Client: The target is a bacterial BolA family transcriptional regulator, possibly a single domain of it. Its sequence is: MDPSKIEKLIKQGLPGCTVDVQTDGQGHYEALVISSEFVGLRSLRRHQLVYQTLDGLVGTDIHALALKTLTPEEQKAAD

My starting binder is an antibody Fv: VH: QVQLQQSDAELVKPGASVKISCKASGYTFTNTRIHWVKQKPEQGLEWIGYINPKDGGTKYNEKFKGKATLTADKSSSTAYMQLNSLTSEDSAVYFCKMSISEYWGQGTTLTVSS VL: DIVMTQSQKFMSTSLGNRVSVTCKASQNINNYVAWFQQKPGQSPKTLIYSASNRHSGVPDRFTGSGSGTDFTLTINNVQSEDLAEYFCQQYLRSPRTFGGGTKLEIK

Computed backbone of the complex, before any changes:
């Protein structure tokens, strides 16, 4: 799946986020998602919010998804 | 089949430069970052940096700024790392790898010797 | 820089046993840890990402656990092909940093 389609879905479900998606073409994806909606949330809850934007694609077209979920403040120190 | 094929081993003199290539195949080259890693037998693994072939963006470990220059050529699906002003401390095996799934090139051995 | 410490340089075990390789981060890195296996003469390969997620094709006997600063790679039912060096890596902050490695020997 084209990573730009995944980026679009995440942006639609988390308006105002910054998102970068990478893939190896084998159904494995890495996503960096930066959103103010993550403030005060633990990593597990942040990942759930991202998964909800993808509406069942994880487990079908997306075989593996490595997430990094950051607030804008956290992003300044991120990779 | 996803593959990262690196250029052959190099034997070079101190003060020279070398350019190591990493040719990608089996996936869309612009869809992932290419990372570079240095390995010395007694010193383990060091992250050098990455390049994003999509836009040419790079990020470097400060230790390697000025030593390493990362580039990518979309038309040949090849990432490059140039190492400058070589010393014996630069003798190592260098790997390229994809950010996700962690496909690794086979390694390029660099020997810097008088 | 975030320091990743693997306090055991060498571990020795027998086939079928369980071993645990530990990795400690110098600061909280949540779950942004990967584990790599490097067999002699080979390139490293990914075993675990996000502290506990197995990469495709990695046997179930490899499990990752931990969060924050303390992380563990557990190998259950050790097999002869598990003879390798194991590295942790943090990828929360630049520069990405590796642990010093743990060599697993099989008696």
């Amino acid at each position: 799946m084209d990573p730009s389609k995944i980026e679009k879905l995440i942006k639609q479900g988390l308006p105002g986020c910054t998102v970068d998606v990478q893939t190896d073409g084998q159904g494995h994806y890495e996503a960096l998602v930066i959103s103010s909606e993550f403030v005060g949330l633990r990593s597990l809850r942040r990942h759930q919010l991202v998964y909800q934007t993808l509406d069942g694609l994880v487990g079908t077209d997306i075989h593996a998804l490595a997430l990094k979920t950051l607030t804008p403040e956290e992003q300044k120190a991120a990779d | 089949q996803v593959q990262l094929q690196q250029s052959d081993a190099e034997l070079v003199k101190p003060g020279a430069s070398v350019k190591i290539s990493c040719k990608a195949s089996g996936y869309t080259f612009t869809n992932t970052r290419i990372h570079w890693v240095k390995q010395k037998p007694e010193q383990g693994l060091e992250w050098i940096g990455y390049i994003n072939p999509k836009d040419g963006g790079t990020k470097y470990n400060e230790k390697f700024k000025g030593k390493a220059t990362l580039t990518a050529d979309k038309s040949s699906s090849t990432a490059y790392m140039q190492l400058n002003s070589l010393t014996s401390e630069d003798s190592a095996v260098y790997f390229c790898k994809m950010s996700i799934s962690e496909y690794w090139g086979q390694g390029t051995t660099l020997t810097v010797s008088s | 820089d975030i320091v990743m410490t693997q306090s055991q340089k060498f571990m020795s075990t027998s086939l079928g046993n369980r071993v645990s390789v530990t990795c400690k981060a110098s600061q909280n890195i949540n779950n942004y840890v990967a584990w790599f296996q490097q067999k002699p003469g080979q390139s490293p390969k990914t075993l675990i990402y996000s502290a506990s997620n197995r990469h495709s094709g990695v046997p179930d006997r490899f499990t990752g656990s931990g969060s924050g600063t303390d992380f563990t790679l557990t190998i259950n039912n050790v097999q002869s092909e598990d003879l390798a060096e194991y590295f942790c890596q943090q990828y929360l902050r630049s520069p990405r940093t590796f642990g010093g490695g743990t060599k697993l020997e099989i008696k």

Where does it sit?

Consultant: Across the target's strands, around D20 to T23, H28, E30 and A64 to L70, reaching loop residues D24 and Q26 and the C-terminal A77 to D79. All structures and outcomes here are computed, not measured. HC and LC mark the binder's heavy and light chains, each numbered sequentially.

Client: LC R93, in CDR-L3, rests against target A77. How does R93K alter the predicted interaction?

Consultant: It leaves it essentially unaltered, so the start remains the incumbent, our best design so far. Lysine touches target A78 instead, and the salt bridge to target D79 passes from LC R96 to HC K59, perhaps an even trade.

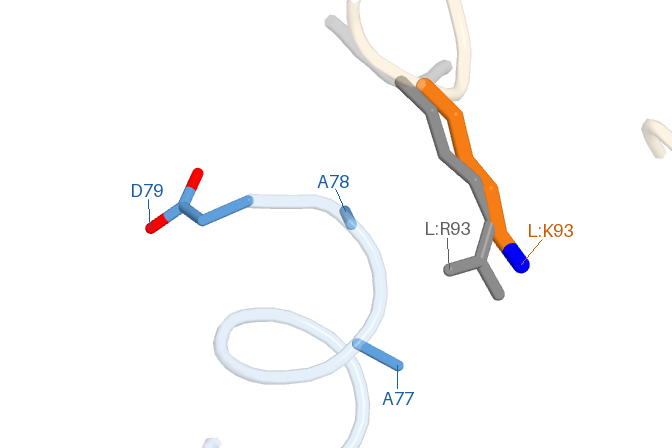
LC R93K beside target A77, A78 and D79, with the old side chain gray, the new one orange and target residues blue. These views use one predicted model apiece and draw its polar contacts as dashes; the text follows the consensus of the predictions, so the two can differ.

Client: What affinity change is expected if that same arginine becomes leucine, LC R93L?

Consultant: None to speak of. Leucine keeps the contact with target A77, suggesting that the positive charge is dispensable here.

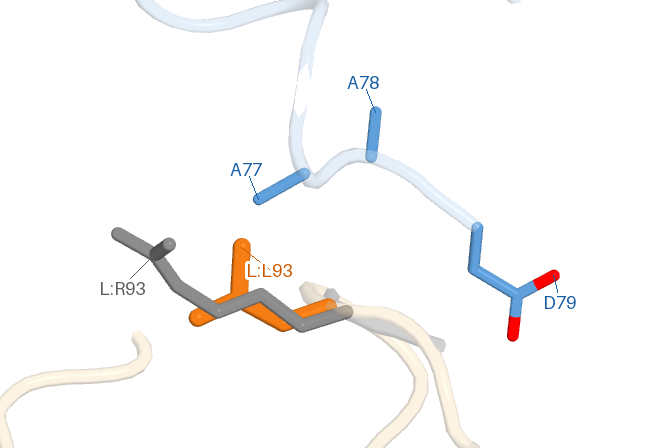
LC R93L beside target A77, A78 and D79.

Client: HC Y50, in CDR-H2, only grazes target D79. Gain, loss or no change from Y50H?

Consultant: No change is predicted. Histidine makes no lasting contact, but there seems little to lose.

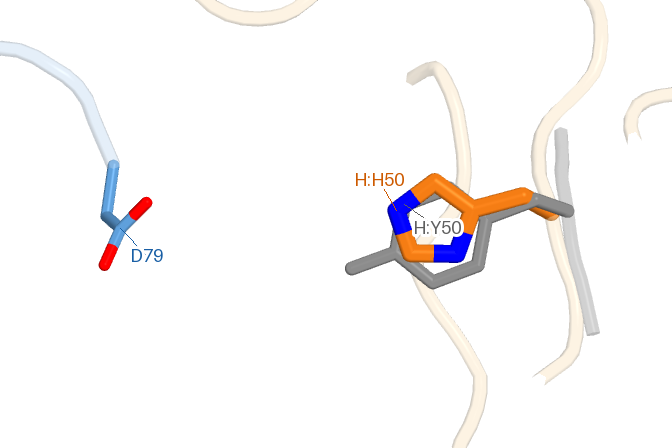
HC Y50H with target D79.

Client: HC T32, in CDR-H1, hydrogen-bonds to target Q22. What would you expect T32P to do to binding, if anything?

Consultant: Probably weaken it. The complex cannot be placed reliably, so its contacts are unknown. Proline lacks the hydroxyl and restricts the backbone, which may distort this loop.

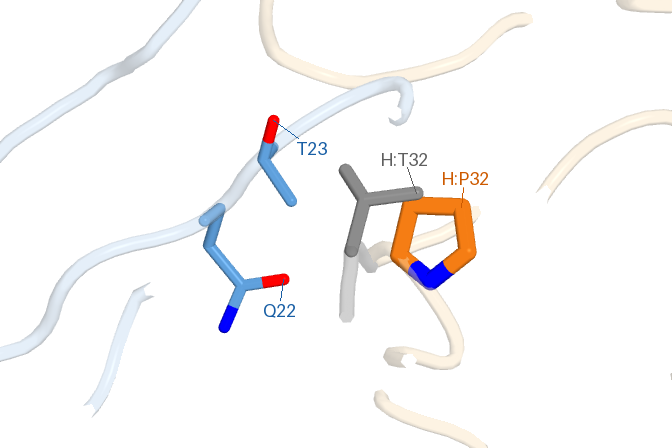
HC T32P with target Q22 and T23.

Client: HC D55, in CDR-H2, has no stable partner on the target. True or false: D55N makes a weaker binder.

Consultant: False; predicted binding barely shifts. Asparagine finds no partner either, so this charge appears unimportant. The start is still the incumbent.

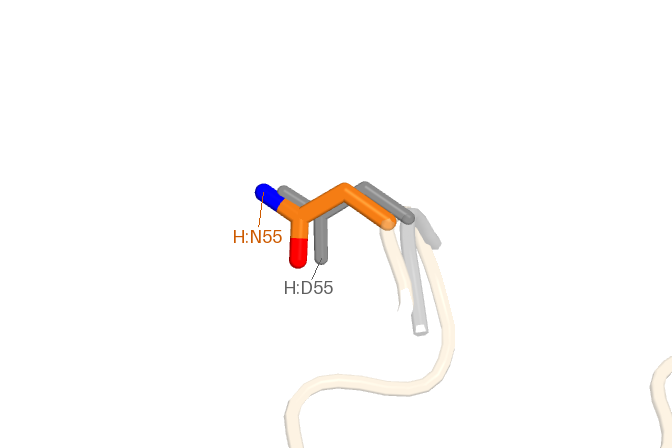
HC D55N, with no target residue close enough to be drawn.

Client: This step combines HC R33Y/LC Y91E. The CDR-H1 arginine forms a salt bridge with target D20 and lies against target Q22, bonding to it through the backbone. The CDR-L3 tyrosine has a backbone hydrogen bond to target K68. How does the interaction respond?

Consultant: It is predicted to be enhanced, and both mutations enter the new incumbent. HC Y33 hydrogen-bonds to target D20 and keeps the Q22 contacts, while LC E91 keeps the bond to target K68. LC R93 and S94 gain hydrogen bonds to the target backbone at A77 and A78. Better seating of CDR-L3 may explain the gain, but neither mutation can be credited alone.

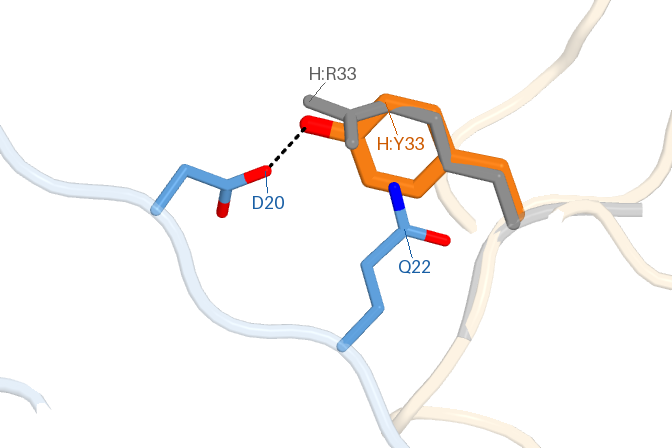
HC R33Y with target D20 and Q22.

Client: LC L92, in CDR-L3, now brushes target K68, L70 and A78. What is the expected affinity change for L92G?

Consultant: A decrease. Glycine no longer reaches target L70, and neighbouring LC R93 loses its bond to target A77 and its contact with A78. Added flexibility may loosen the loop.

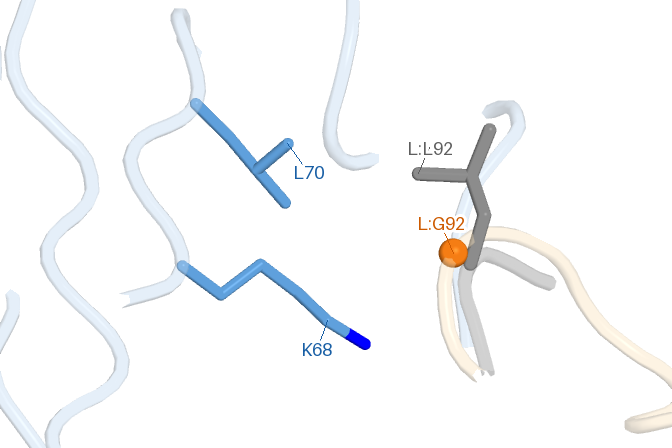
LC L92G with target K68 and L70.

Client: HC T32 bonds to target Q22, while LC R93 lies against target A77 and A78 and bonds to the A77 backbone. Gain, loss or no change from HC T32Y/LC R93V?

Consultant: A large predicted loss, with no trustworthy model of the complex. Tyrosine may crowd the target strand, or branched valine may disturb CDR-L3; this step cannot separate them.

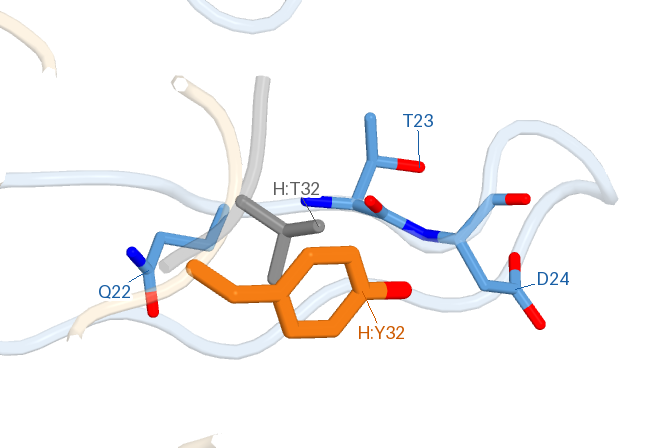
HC T32Y with target Q22, T23 and D24.

Client: HC I100, in CDR-H3, nestles among target Q22, T23, D24, Y29 and E30. What might I100F do to binding strength?

Consultant: Probably nothing, by the prediction, so isoleucine stays. The ring keeps target Y29 and E30 but exchanges the others for H28 and A66, and HC S99 gains a hydrogen bond to target E30. This surface seems to accommodate either hydrophobic shape.

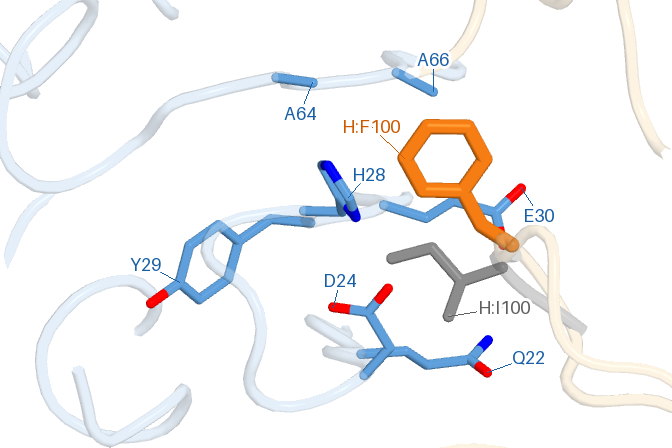
HC I100F among target Q22, D24, H28, Y29, E30, A64 and A66.

Client: Back to LC L92 and its glancing contacts with target K68, L70 and A78. True or false: L92K weakens binding.

Consultant: True, it is predicted to be weaker. Lysine only skims target K68 and A78. Repulsion from K68 is plausible, but glycine also fares worse, and both lose target L70, so leucine's hydrophobic bulk may be what matters.

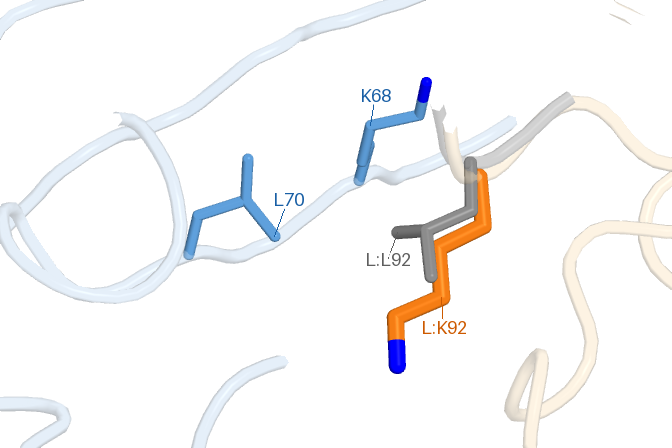
LC L92K with target K68 and L70.

Client: HC S99, in CDR-H3, hydrogen-bonds to target Q22 in the incumbent. How does S99R alter the interaction?

Consultant: The modelled interaction is diminished, even though arginine lies against target E30 and forms a salt bridge with it. The contacts alone don't explain this. Losing the bond to target Q22 and burying a bulky, charged group may cost more than the bridge returns.

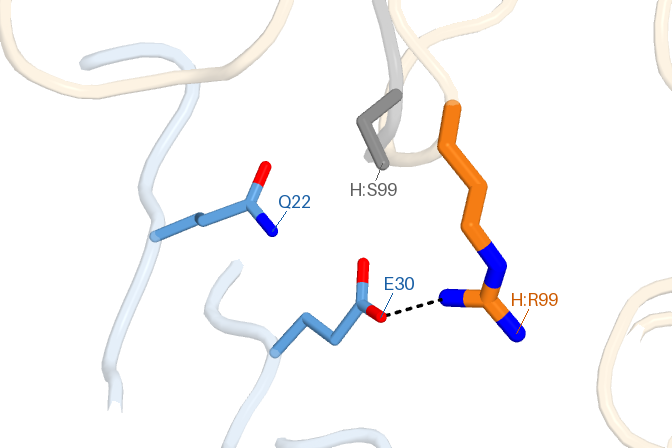
HC S99R with target Q22 and E30.

Client: HC S101, in the same loop, sits against target D24. What affinity change do you expect from S101D?

Consultant: A large decrease. Aspartate holds no consistent contact, and hydrogen bonds from LC S56 to target H28 and LC S94 to target A78 disappear. Repulsion from target D24 probably shifts the wider interface.

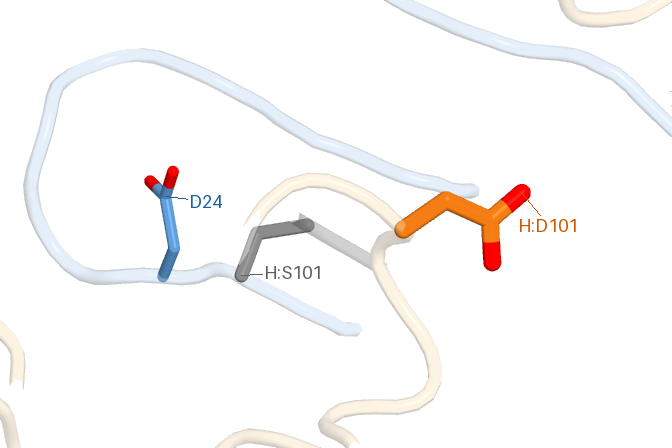
HC S101D with target D24.

Client: LC E91 holds target K68 through a backbone hydrogen bond. Gain, loss or no change from E91W?

Consultant: A predicted gain, and tryptophan joins HC Y33 in the new incumbent. It keeps that bond and presses against target A66 and K68. LC Y49 also reaches target A64 and LC L92 bonds to K68, although HC I100 leaves target T23. The broad ring likely covers the alanine and the lysine's hydrocarbon stem as glutamate cannot.

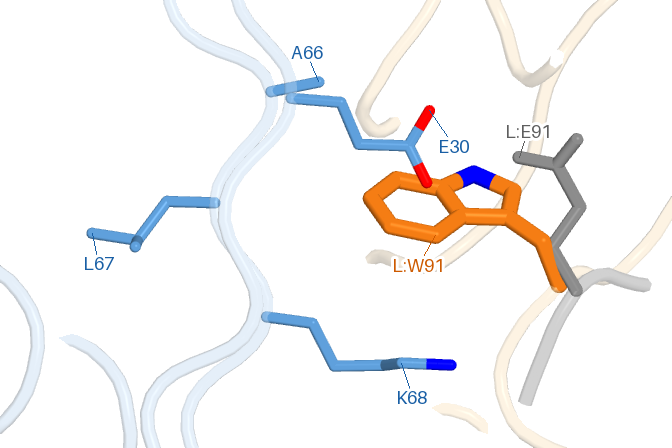
LC E91W with target E30, A66, L67 and K68.

Client: HC T32 still bonds to target Q22. What would you expect from T32S?

Consultant: Probably no effect on predicted binding, so threonine stays. Serine just brushes target Q22 and T23, suggesting that a small residue compatible with the loop matters more than the hydrogen bond itself.

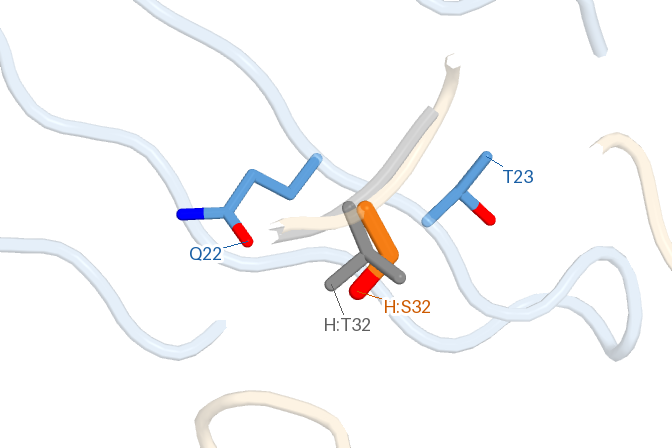
HC T32S with target Q22 and T23.

Client: LC S94, in CDR-L3, pairs backbone to backbone with target A78 and hydrogen-bonds to target D79. True or false: S94W makes a weaker binder.

Consultant: False, it is predicted to bind more strongly and becomes the incumbent. Tryptophan keeps only the backbone bond. HC K59 gains a salt bridge to target D79 and LC R93 meets target A77, while LC Y49 and H55 lose contact with target A64 and H28, respectively. The ring has no clear contact of its own, so the benefit may be indirect.

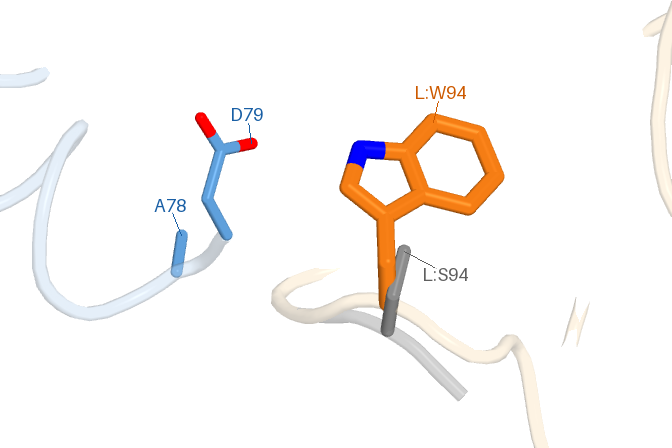
LC S94W with target A78 and D79.

Client: Which design is best overall?

Consultant: The one carrying HC R33Y/LC Y91W/LC S94W. It is predicted to be far better than the start, with a confidently modelled interface. Its sequence is: VH: QVQLQQSDAELVKPGASVKISCKASGYTFTNTYIHWVKQKPEQGLEWIGYINPKDGGTKYNEKFKGKATLTADKSSSTAYMQLNSLTSEDSAVYFCKMSISEYWGQGTTLTVSS VL: DIVMTQSQKFMSTSLGNRVSVTCKASQNINNYVAWFQQKPGQSPKTLIYSASNRHSGVPDRFTGSGSGTDFTLTINNVQSEDLAEYFCQQWLRWPRTFGGGTKLEIK

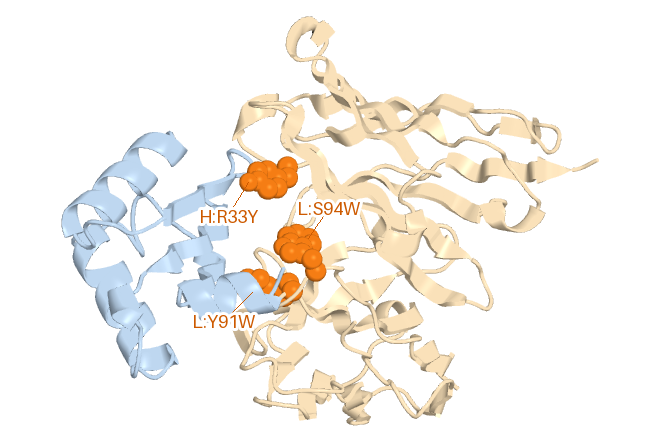
The whole final complex, with the target pale blue, the binder pale orange and side chains that differ from the start as orange spheres.

Client: So what does this target want from a binder?

Consultant: Along target D20 to T23, the predictions favor hydrogen bonds from HC N31, a small threonine or serine at HC 32, and tyrosine at HC 33, though that tyrosine's contribution is never isolated. In CDR-H3 they favor serines at HC 99 and 101 and a hydrophobic residue at HC 100, with HC M98 and Y103 against target D24.

Around target A66 and K68, they favor aromatics: LC Y32, Y49 and W91, with leucine kept at LC 92. At the target's C-terminus, they favor tryptophan over serine at LC 94, with the backbone bond intact, while LC 93 accepts arginine, lysine or leucine in the starting design.

They argue against aspartate facing target D24, arginine at HC 99, proline at HC 32, glycine or lysine at LC 92, and the HC T32Y/LC R93V pair.